The target is a cupin domain-containing protein from Zoogloea.

Target sequence: MRRLILQATLIALATAGHAQAGDVAEPSPVMEAPLATLAEEPFAGPVPILPDAFKWTAPPDMPTLEAAWILGSEKDAGPYVLRIRLAEGGRVGVHTHPEDRVTSVLSGTLYVGFGTVFDETRVHAVPAGAVYLAPADQPHYVWAKDGDVEYQENGFGPTGTHFNPR

Starting minibinder: SEADRYFRRELRRLKRRARRAKAEGDAEGLREIRRAALLLMVEFFLNGALTREHYQLMRDFHLEISR

Structure prediction before any mutation:
């Protein structure tokens, strides 16, 4: 388990284009295998889900937030891929999820705090390229303090958002 | 493909570990295995390597360990 957590950290750094080819002690297969050429046929191979296919929605009570379910859904059991845009100044108040979530910041900086009270002075900056795990049922909050941020969340559904946990 | 073979091999390892953890009533072990599966999926997605078949295999795994 600890090794897999370290591997995920290294993969996040590699997705930022950081690793030198000669310094990788054991190459990741995703760096060794070109995606398109690994499909056995051009007609039967993997079909990417391109950004123009994302179906962005905005919850009416959260005007600074847009979300797109790329794979899976809130209510379905199984893995999901959720993309979120949070406009500058936008916040998501203290909440929990029933499952562990991995968050990957793709652009901008997400400010994250843990606890039952939104405290602007206790947030931590999570820049583009950073990946972290938010444990199940742990209260947390996020803030686009310094500009727009886009991030991705992954977990195993079903999921939900429980605001103002005790 | 090398990526596909790696994904399937790692998932098979996770399945074996999960079956043992369930047989032993090891709830902490199952949580760790779910986290490892999640990280495998994230790795492949962020590197553009995750296929719809990988997604389905992972969904089947999750359903199996949740029964």
């Amino acid at each position: 388990m600890r090794r897999l957590i370290l591997q995920a950290t290294l993969i996040a750094l590699a997705t930022a284009g950081h690793a030198q080819a000669g310094d990788v002690a054991e190459p990741s297969p995703v760096m060794e295998a070109p995606l398109a050429t690994l499909a056995e046929e051009p007609f039967a191979g993997p079909v990417p889900i391109l950004p123009d296919a994302f179906k962005w929605t905005a919850p009416p009570d959260m005007p600074t937030l847009e979300a797109a379910w790329i794979l899976g859904s809130e209510k379905d059991a199984g893995p999901y891929v959720l993309r979120i845009r949070l406009a500058e100044g936008g916040r998501v108040g203290v909440h929990t999820h029933p499952e562990d979530r991995v968050t990957s910041v793709l652009s901008g900086t997400l400010y994250v705090g843990f606890g039952t009270v939104f405290d602007e002075t206790r947030v931590h900056a999570v820049p583009a390229g950073a990946v972290y795990l938010a444990p199940a049922d742990q209260p947390h909050y996020v803030w686009a303090k310094d500009g727009d941020v886009e991030y991705q969340e992954n977990g195993f559904g079903p999921t939900g958002t429980h605001f103002n946990p005790r | 493909s090398e990526a596909d073979r790696y994904f399937r091999r790692e998932l098979r390892r996770l399945k074996r570990r999960a079956r043992r953890a369930k047989a032993e009533g090891d709830a902490e072990g199952l949580r760790e295995i779910r986290r490892a599966a999640l990280l495998l999926m994230v790795e492949f997605f962020l590197n553009g390597a995750l296929t719809r078949e990988h997604y389905q295999l992972m969904r089947d795994f999750h359903l199996e360990i949740s029964r």

Every structure and binding outcome described here is predicted by computation, and none has been measured.

## Trial 1: Position 38

What does p.Leu38Phe do in the binder's second helix?

Prediction: It scores far below the baseline. Leu38 nestles against the target's Val102, Asn154, Gly155 and Phe156, whereas the mutant cannot be placed reliably on the target. A rigid aromatic ring is probably too bulky for this patch of strands.

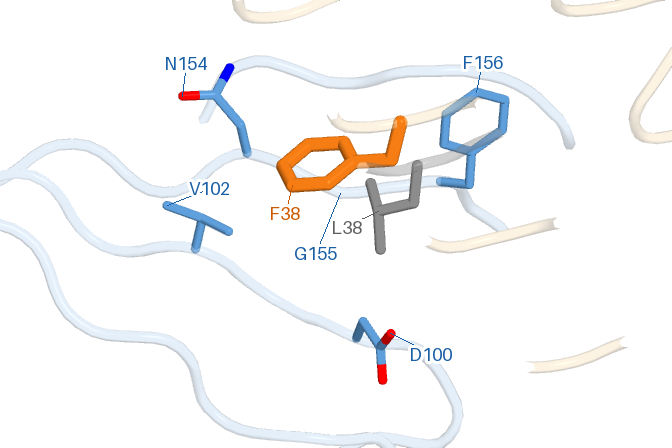
Close-up of p.Leu38Phe with target Val102, Asn154, Gly155 and Phe156, showing the old side chain in gray, the new one in orange and target residues in blue. Dashes in these pictures mark polar contacts in a single prediction; the text counts only contacts that most of the models share.

## Trial 2: Position 62

How does the same ring fare in the third helix, as p.His62Phe?

Prediction: It ranks about level, so the baseline stays. The binder moves, but Phe62 meets the target's Gly78 and Phe156 just as histidine does. Histidine's polar nitrogens seem to be dispensable.

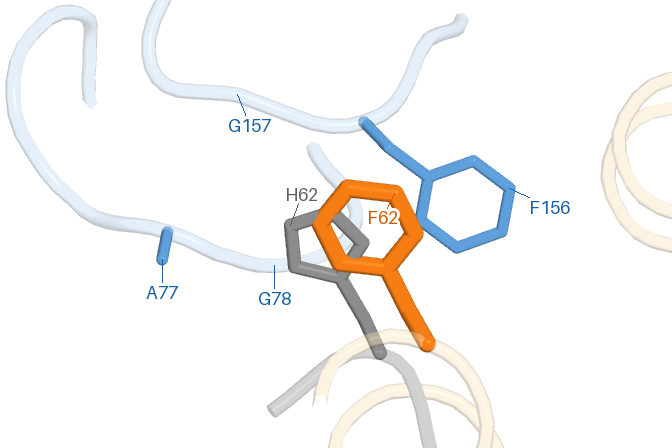
p.His62Phe beside target Gly78 and Phe156.

## Trial 3: Positions 35, 44 and 51

What follows from p.Arg35Ser + p.Phe44Ile + p.Thr51Met?

Prediction: Predicted binding is weaker, with no dependable docking. In the baseline, Arg35 on helix 2 forms a salt bridge with target Asp100 and leans on Leu133. The binder's loop residue Thr51 touches target Pro46, while Phe44 has no regular partner. Serine lacks arginine's charge and reach, a plausible cost, but any of the three mutations could contribute.

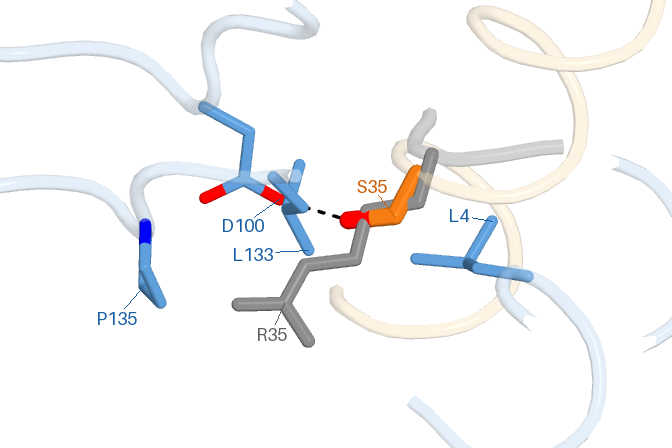
p.Arg35Ser with target Asp100, Leu133 and Pro135.

## Trial 4: Position 6

Does p.Tyr6Lys, in the first helix, make a difference?

Prediction: The ranking hardly changes. Neither side chain engages the target consistently, which may explain the tolerance. The binder repositions and its His62 leaves target Gly78 at no evident cost.

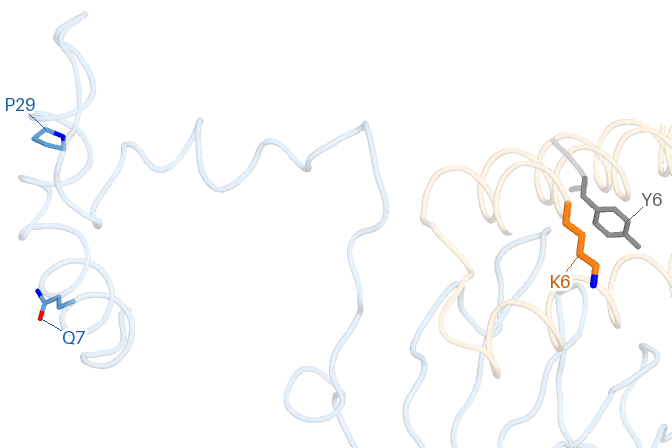
p.Tyr6Lys with target Gln7 and Pro29.

## Trial 5: Positions 35, 46 and 55

Where does p.Arg35Asp + p.Leu46Ala + p.Tyr55Lys land?

Prediction: It lands far below the baseline, and its placement is uncertain. Aspartate puts a negative charge where Arg35 pairs with target Asp100, and alanine shortens the side chain touching target Ser104. Lysine removes the helix 3 tyrosine that rests on the target's Leu71 and Pro79 and hydrogen-bonds to the Pro79 backbone. Each could hurt, and their effects cannot be separated.

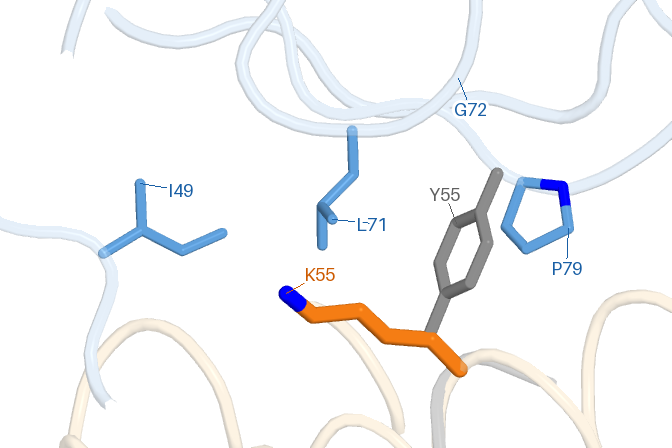
p.Tyr55Lys, overlaid on the earlier design's pose, with target Leu71, Gly72 and Pro79.

## Trial 6: Positions 36, 37 and 62

What about p.Ala36Leu + p.Ala37Met + p.His62Gln?

Prediction: Predicted affinity is essentially unchanged. Binder position 36 still has no stable partner, and Met37 touches target Phe156 as alanine does. In the adjusted complex, Gln62 keeps Phe156 but loses Gly78. Position 62 appears to accept quite different chemistries.

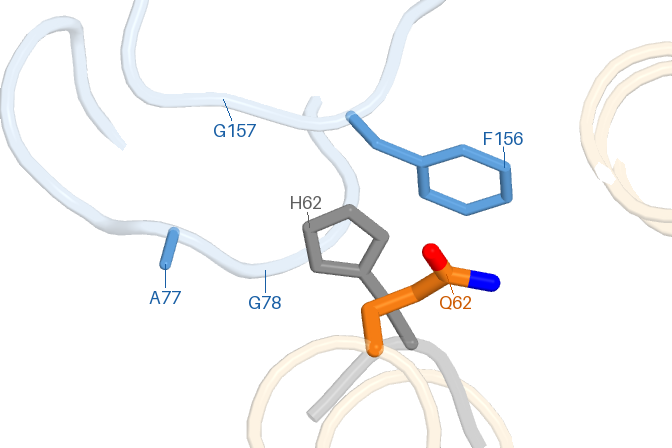
p.His62Gln near target Gly78 and Phe156.

## Trial 7: Position 47

How does p.Asn47Phe on helix 2 compare?

Prediction: It ties with the baseline, more or less. The binder settles differently, but neither residue makes lasting contact with the target. Added hydrophobic surface presumably needs something to cover before it can help.

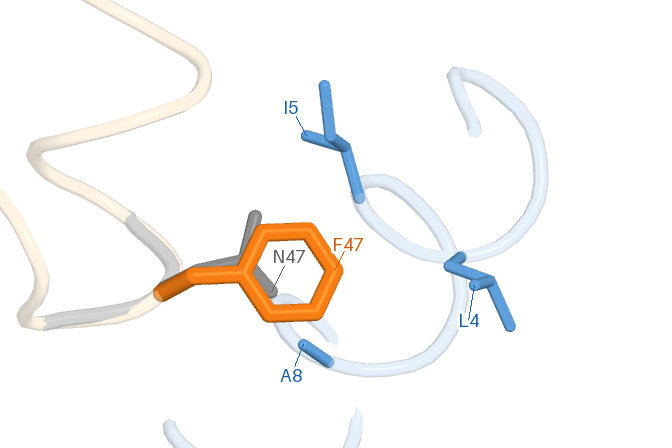
p.Asn47Phe, with the old binder overlaid on the new pose, near target Leu4, Ile5 and Ala8.

## Trial 8: Positions 2, 35 and 43

What is the effect of p.Glu2Lys + p.Arg35Tyr + p.Glu43Gly?

Prediction: The variant performs about the same in silico and is not kept. Tyr35 gives up the salt bridge but lies against the target's Asp100, Val102 and Leu133 and hydrogen-bonds to the Ala134 backbone. Binder Lys2 stays unengaged, and Gly43 only grazes the target.

As the binder moves, its Arg34 takes over the salt bridge to Asp100, Arg31 also reaches that residue, and Leu46 meets target Leu106, while His62 leaves Gly78. These replacement contacts may be why Arg35 can be spared here.

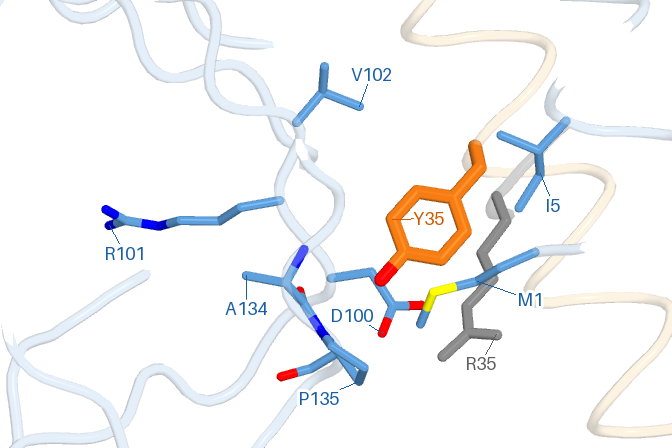
p.Arg35Tyr with target Asp100, Val102 and Ala134.

## Trial 9: Position 52

What happens with p.Arg52Met on helix 3?

Prediction: It outperforms the baseline in silico and replaces it. Arg52 only brushes the target's Ile49 and Leu71, whereas Met52 sits against Pro46 and Leu71. An uncharged, flexible side chain likely suits these nonpolar neighbors better. The binder also moves, and its Tyr6 gains contacts with target Pro27 and Ser28 and a hydrogen bond to the Glu26 backbone, so the benefit may not be purely local.

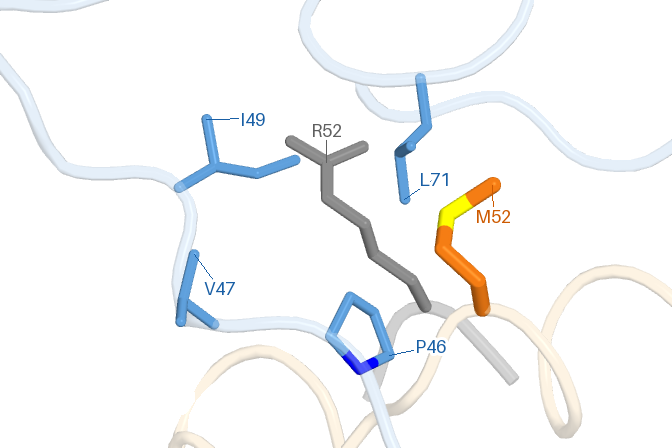
p.Arg52Met among target Pro46, Val47, Ile49 and Leu71.

## Trial 10: Positions 37, 41 and 62

How does p.Ala37Leu + p.Met41Phe + p.His62Phe rank?

Prediction: It ranks higher, and all three mutations join the baseline. On helix 2, Met41 touches only target Pro79, but Phe41 spreads across Pro79, Tyr80, Val81, Asn154 and Phe156. Leu37 firms up a faint contact with Phe156, which Phe62 also touches, though without Gly78.

Binder Leu38 additionally reaches target Asp100 and Arg101. Meanwhile, the binder's Arg13 loses target Gly22, Arg20 loses its salt bridge to Asp23, and Arg35 no longer presses against Asp100. The broad nonpolar contact of Phe41 is an appealing explanation, but this trial does not isolate it.

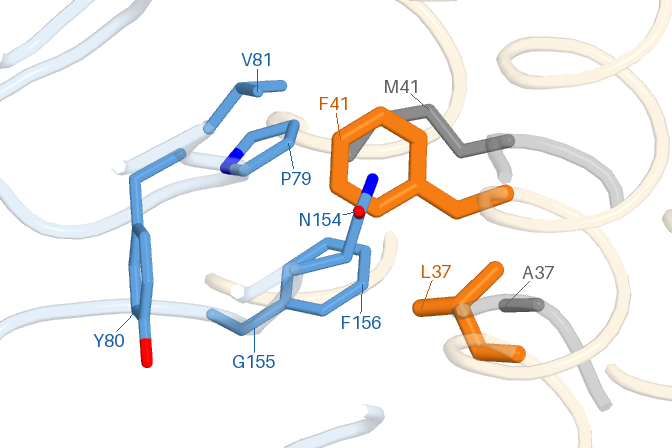
p.Met41Phe and p.Ala37Leu with target Pro79, Tyr80, Val81, Asn154 and Phe156.

## Trial 11: Position 41

What does p.Phe41Arg do?

Prediction: Predicted affinity is far lower, and no trustworthy complex emerges. Arginine brings a charge to the largely nonpolar site that the ring covers, between the target's Pro79, Val81 and Phe156. Burying that charge is probably costly.

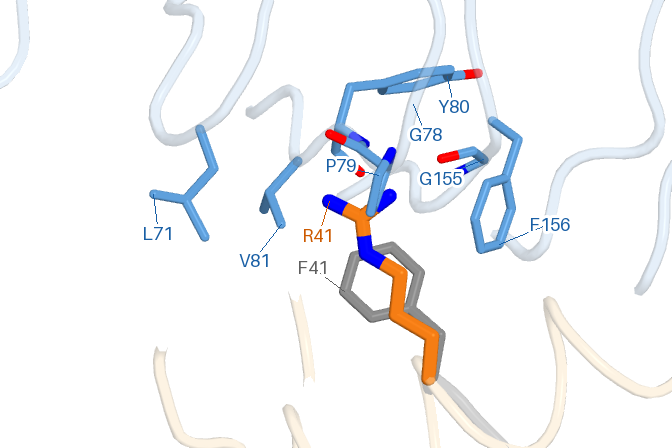
p.Phe41Arg, overlaid on the earlier design's pose, with target Pro79, Tyr80, Val81 and Phe156.

## Trial 12: Positions 41, 48 and 59

And p.Phe41Leu + p.Gly48Leu + p.Arg59His?

Prediction: This variant falls far below the baseline and finds no convincing placement. Leucine is nonpolar but may fill the Phe41 site poorly. Binder Gly48, which skims target Pro34, may give its loop flexibility that leucine cannot, and Arg59 normally rests against target Gly78 and Pro79. The cause remains unresolved.

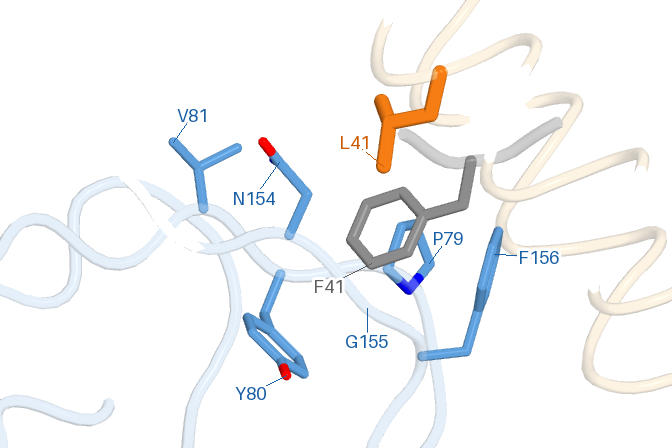
p.Phe41Leu with target Pro79, Val81, Asn154 and Phe156.

## Trial 13: Position 46

What comes of p.Leu46Asn on helix 2?

Prediction: Predicted binding is far stronger, making this the new baseline. Leu46 hardly reaches the target's Ser104 and Gln152, but Asn46 hydrogen-bonds to both. Its amide can donate and accept hydrogen bonds, which likely satisfies polar groups that leucine cannot. With the accompanying movement, binder Thr51 also meets target Gly45.

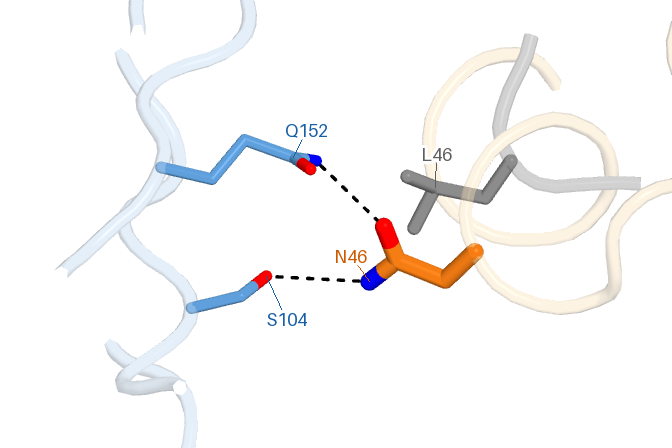
p.Leu46Asn with target Ser104 and Gln152.

## Trial 14: Position 45

Next door, does p.Phe45Leu matter?

Prediction: It scores about the same, and Phe45 stays. The ring touches the target's Leu71, Val81 and Gln152, while leucine keeps only Val81. Elsewhere, binder Tyr55 gains a hydrogen bond to the target's Gly72 backbone, and Met58 loses Pro79. A smaller nonpolar residue seems sufficient, perhaps helped by that new bond.

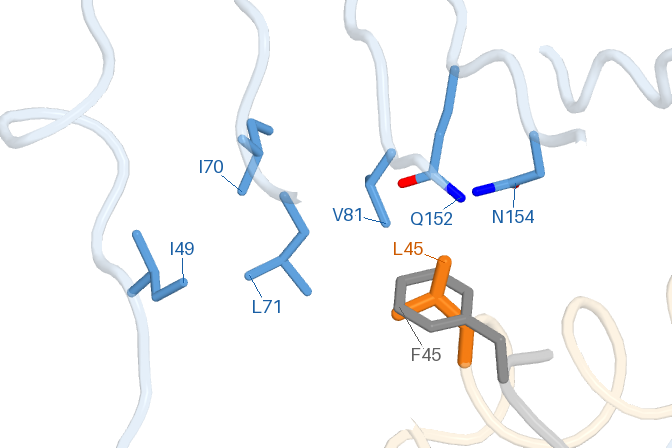
p.Phe45Leu with target Leu71, Val81 and Gln152.

## Trial 15: Position 58

How does p.Met58Ala on helix 3 perform?

Prediction: It underperforms by a wide margin in silico. Met58 spans target Pro79 and Phe156, while alanine just grazes Phe156. The binder moves, and its Phe41 loses the target's Tyr80, Asn154 and Phe156. Methionine apparently both fills space and helps keep that ring seated.

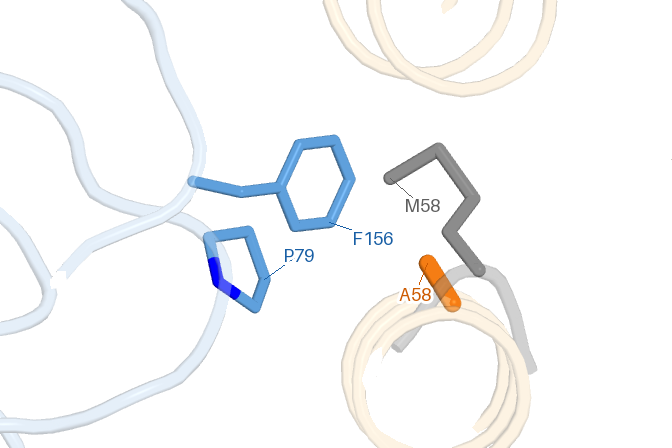
p.Met58Ala with target Pro79 and Phe156.

## Trial 16: Position 38 again

What does a swap between isomers, p.Leu38Ile, do?

Prediction: Predicted affinity is lower. Ile38 retains the target's Asp100, Val102, Asn154 and Phe156 but loses Arg101 and Gly155. The repositioned binder brings Arg35 against target Asp100 and Arg59 against Gly78, without making up the difference. Isoleucine branches closer to the backbone than leucine, so shape seems to matter as well as size.

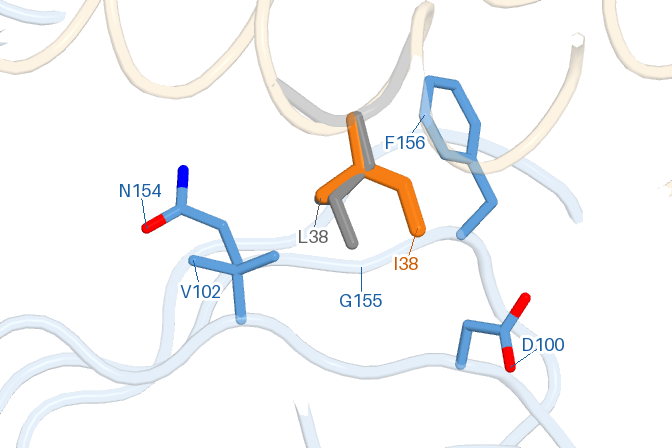
p.Leu38Ile, with the old binder overlaid on the new pose, beside target Val102, Asn154, Gly155 and Phe156.

## Trial 17: Positions 27, 37 and 38

What happens under p.Ala27Glu + p.Leu37Ala + p.Leu38Ile?

Prediction: The combination ranks lower. Binder position 27 stays unengaged, Ala37 still touches target Phe156, and Ile38 loses Arg101. The binder's Arg35 and Leu39 gain contact with target Asp100 and Val102, respectively, but Phe41 slips away from Tyr80, Asn154 and Phe156. Since p.Leu38Ile scores below the baseline by itself, the other mutations need not be responsible.

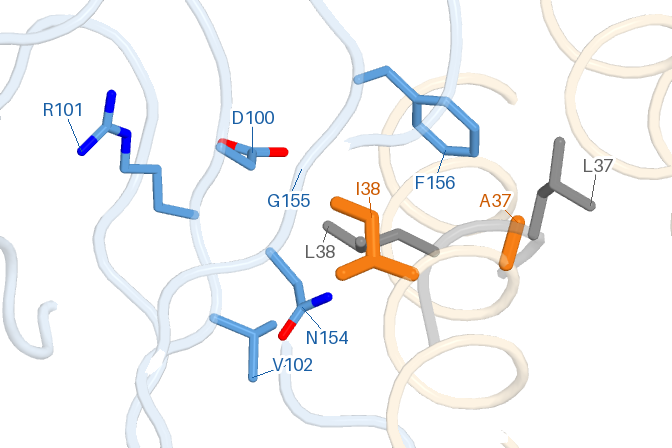
p.Leu38Ile and p.Leu37Ala with target Arg101, Val102, Asn154 and Phe156.

## Trial 18: Positions 49, 59 and 63

Where does p.Ala49Gly + p.Arg59Met + p.Leu63Lys stand?

Prediction: It scores below the baseline. On helix 3, Met59 keeps arginine's contact with target Pro79, and Lys63 sits closer against Ala77. In the binder's loop, position 49 trades a glancing contact with target Pro46 for one with Leu6, and Thr51 loses Pro46 as the binder moves. Glycine may loosen the loop, but the contacts do not clearly explain the drop.

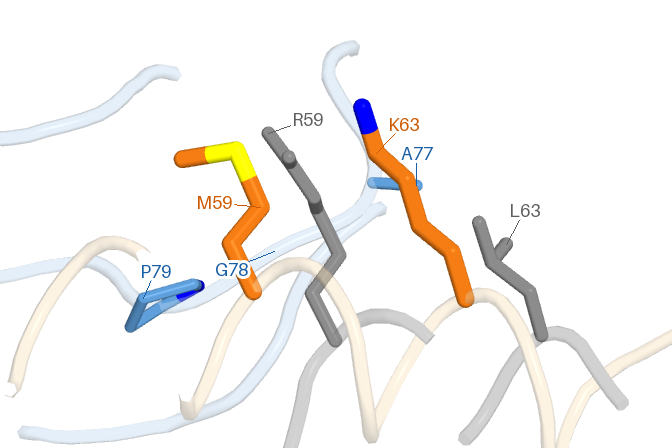
p.Arg59Met and p.Leu63Lys with target Ala77, Gly78 and Pro79.

## What the predictions favor

The best design is the one from trial 13, carrying p.Ala37Leu + p.Met41Phe + p.Leu46Asn + p.Arg52Met + p.His62Phe. It ranks far above the start, and its interface is predicted with confidence.

Final minibinder: SEADRYFRRELRRLKRRARRAKAEGDAEGLREIRRALLLLFVEFFNNGALTMEHYQLMRDFFLEISR

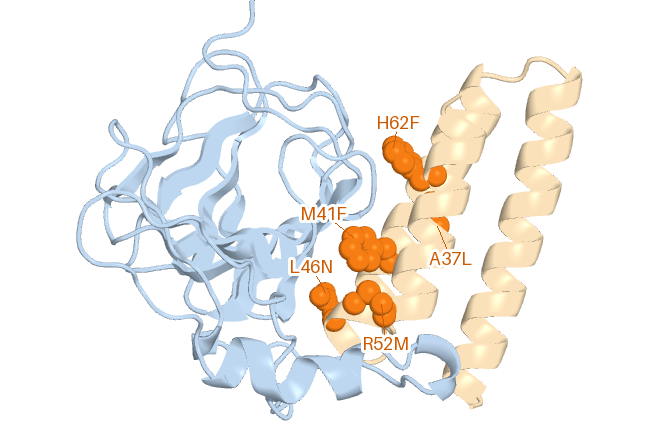
The whole final complex, with the target in pale blue, the binder in pale orange and side chains that differ from the start as orange spheres.

The predictions favor well-fitted nonpolar side chains from helices 2 and 3 over the target's Pro79, Val81, Val102 and Phe156. That means leucine at binder position 38, phenylalanine at 41 and the reach of methionine at 58. Val42 and Tyr55 also belong to this surface, though neither is tested alone.

Where the target turns polar, at Ser104 and Gln152, the predictions strongly favor a hydrogen-bonding asparagine at binder position 46. Arg35 supplies a salt bridge to target Asp100, although a variant with Tyr35 and a bridge from Arg34 does about as well. Methionine is preferred to arginine at 52, even though it is not among the final model's steady contacts. Positions 45 and 62 are more forgiving, taking phenylalanine or leucine at the former and aromatic or polar residues at the latter.

The changes to avoid, by these predictions, are a ring or a beta-branched side chain at 38, a positive charge at 41 and truncation at 58.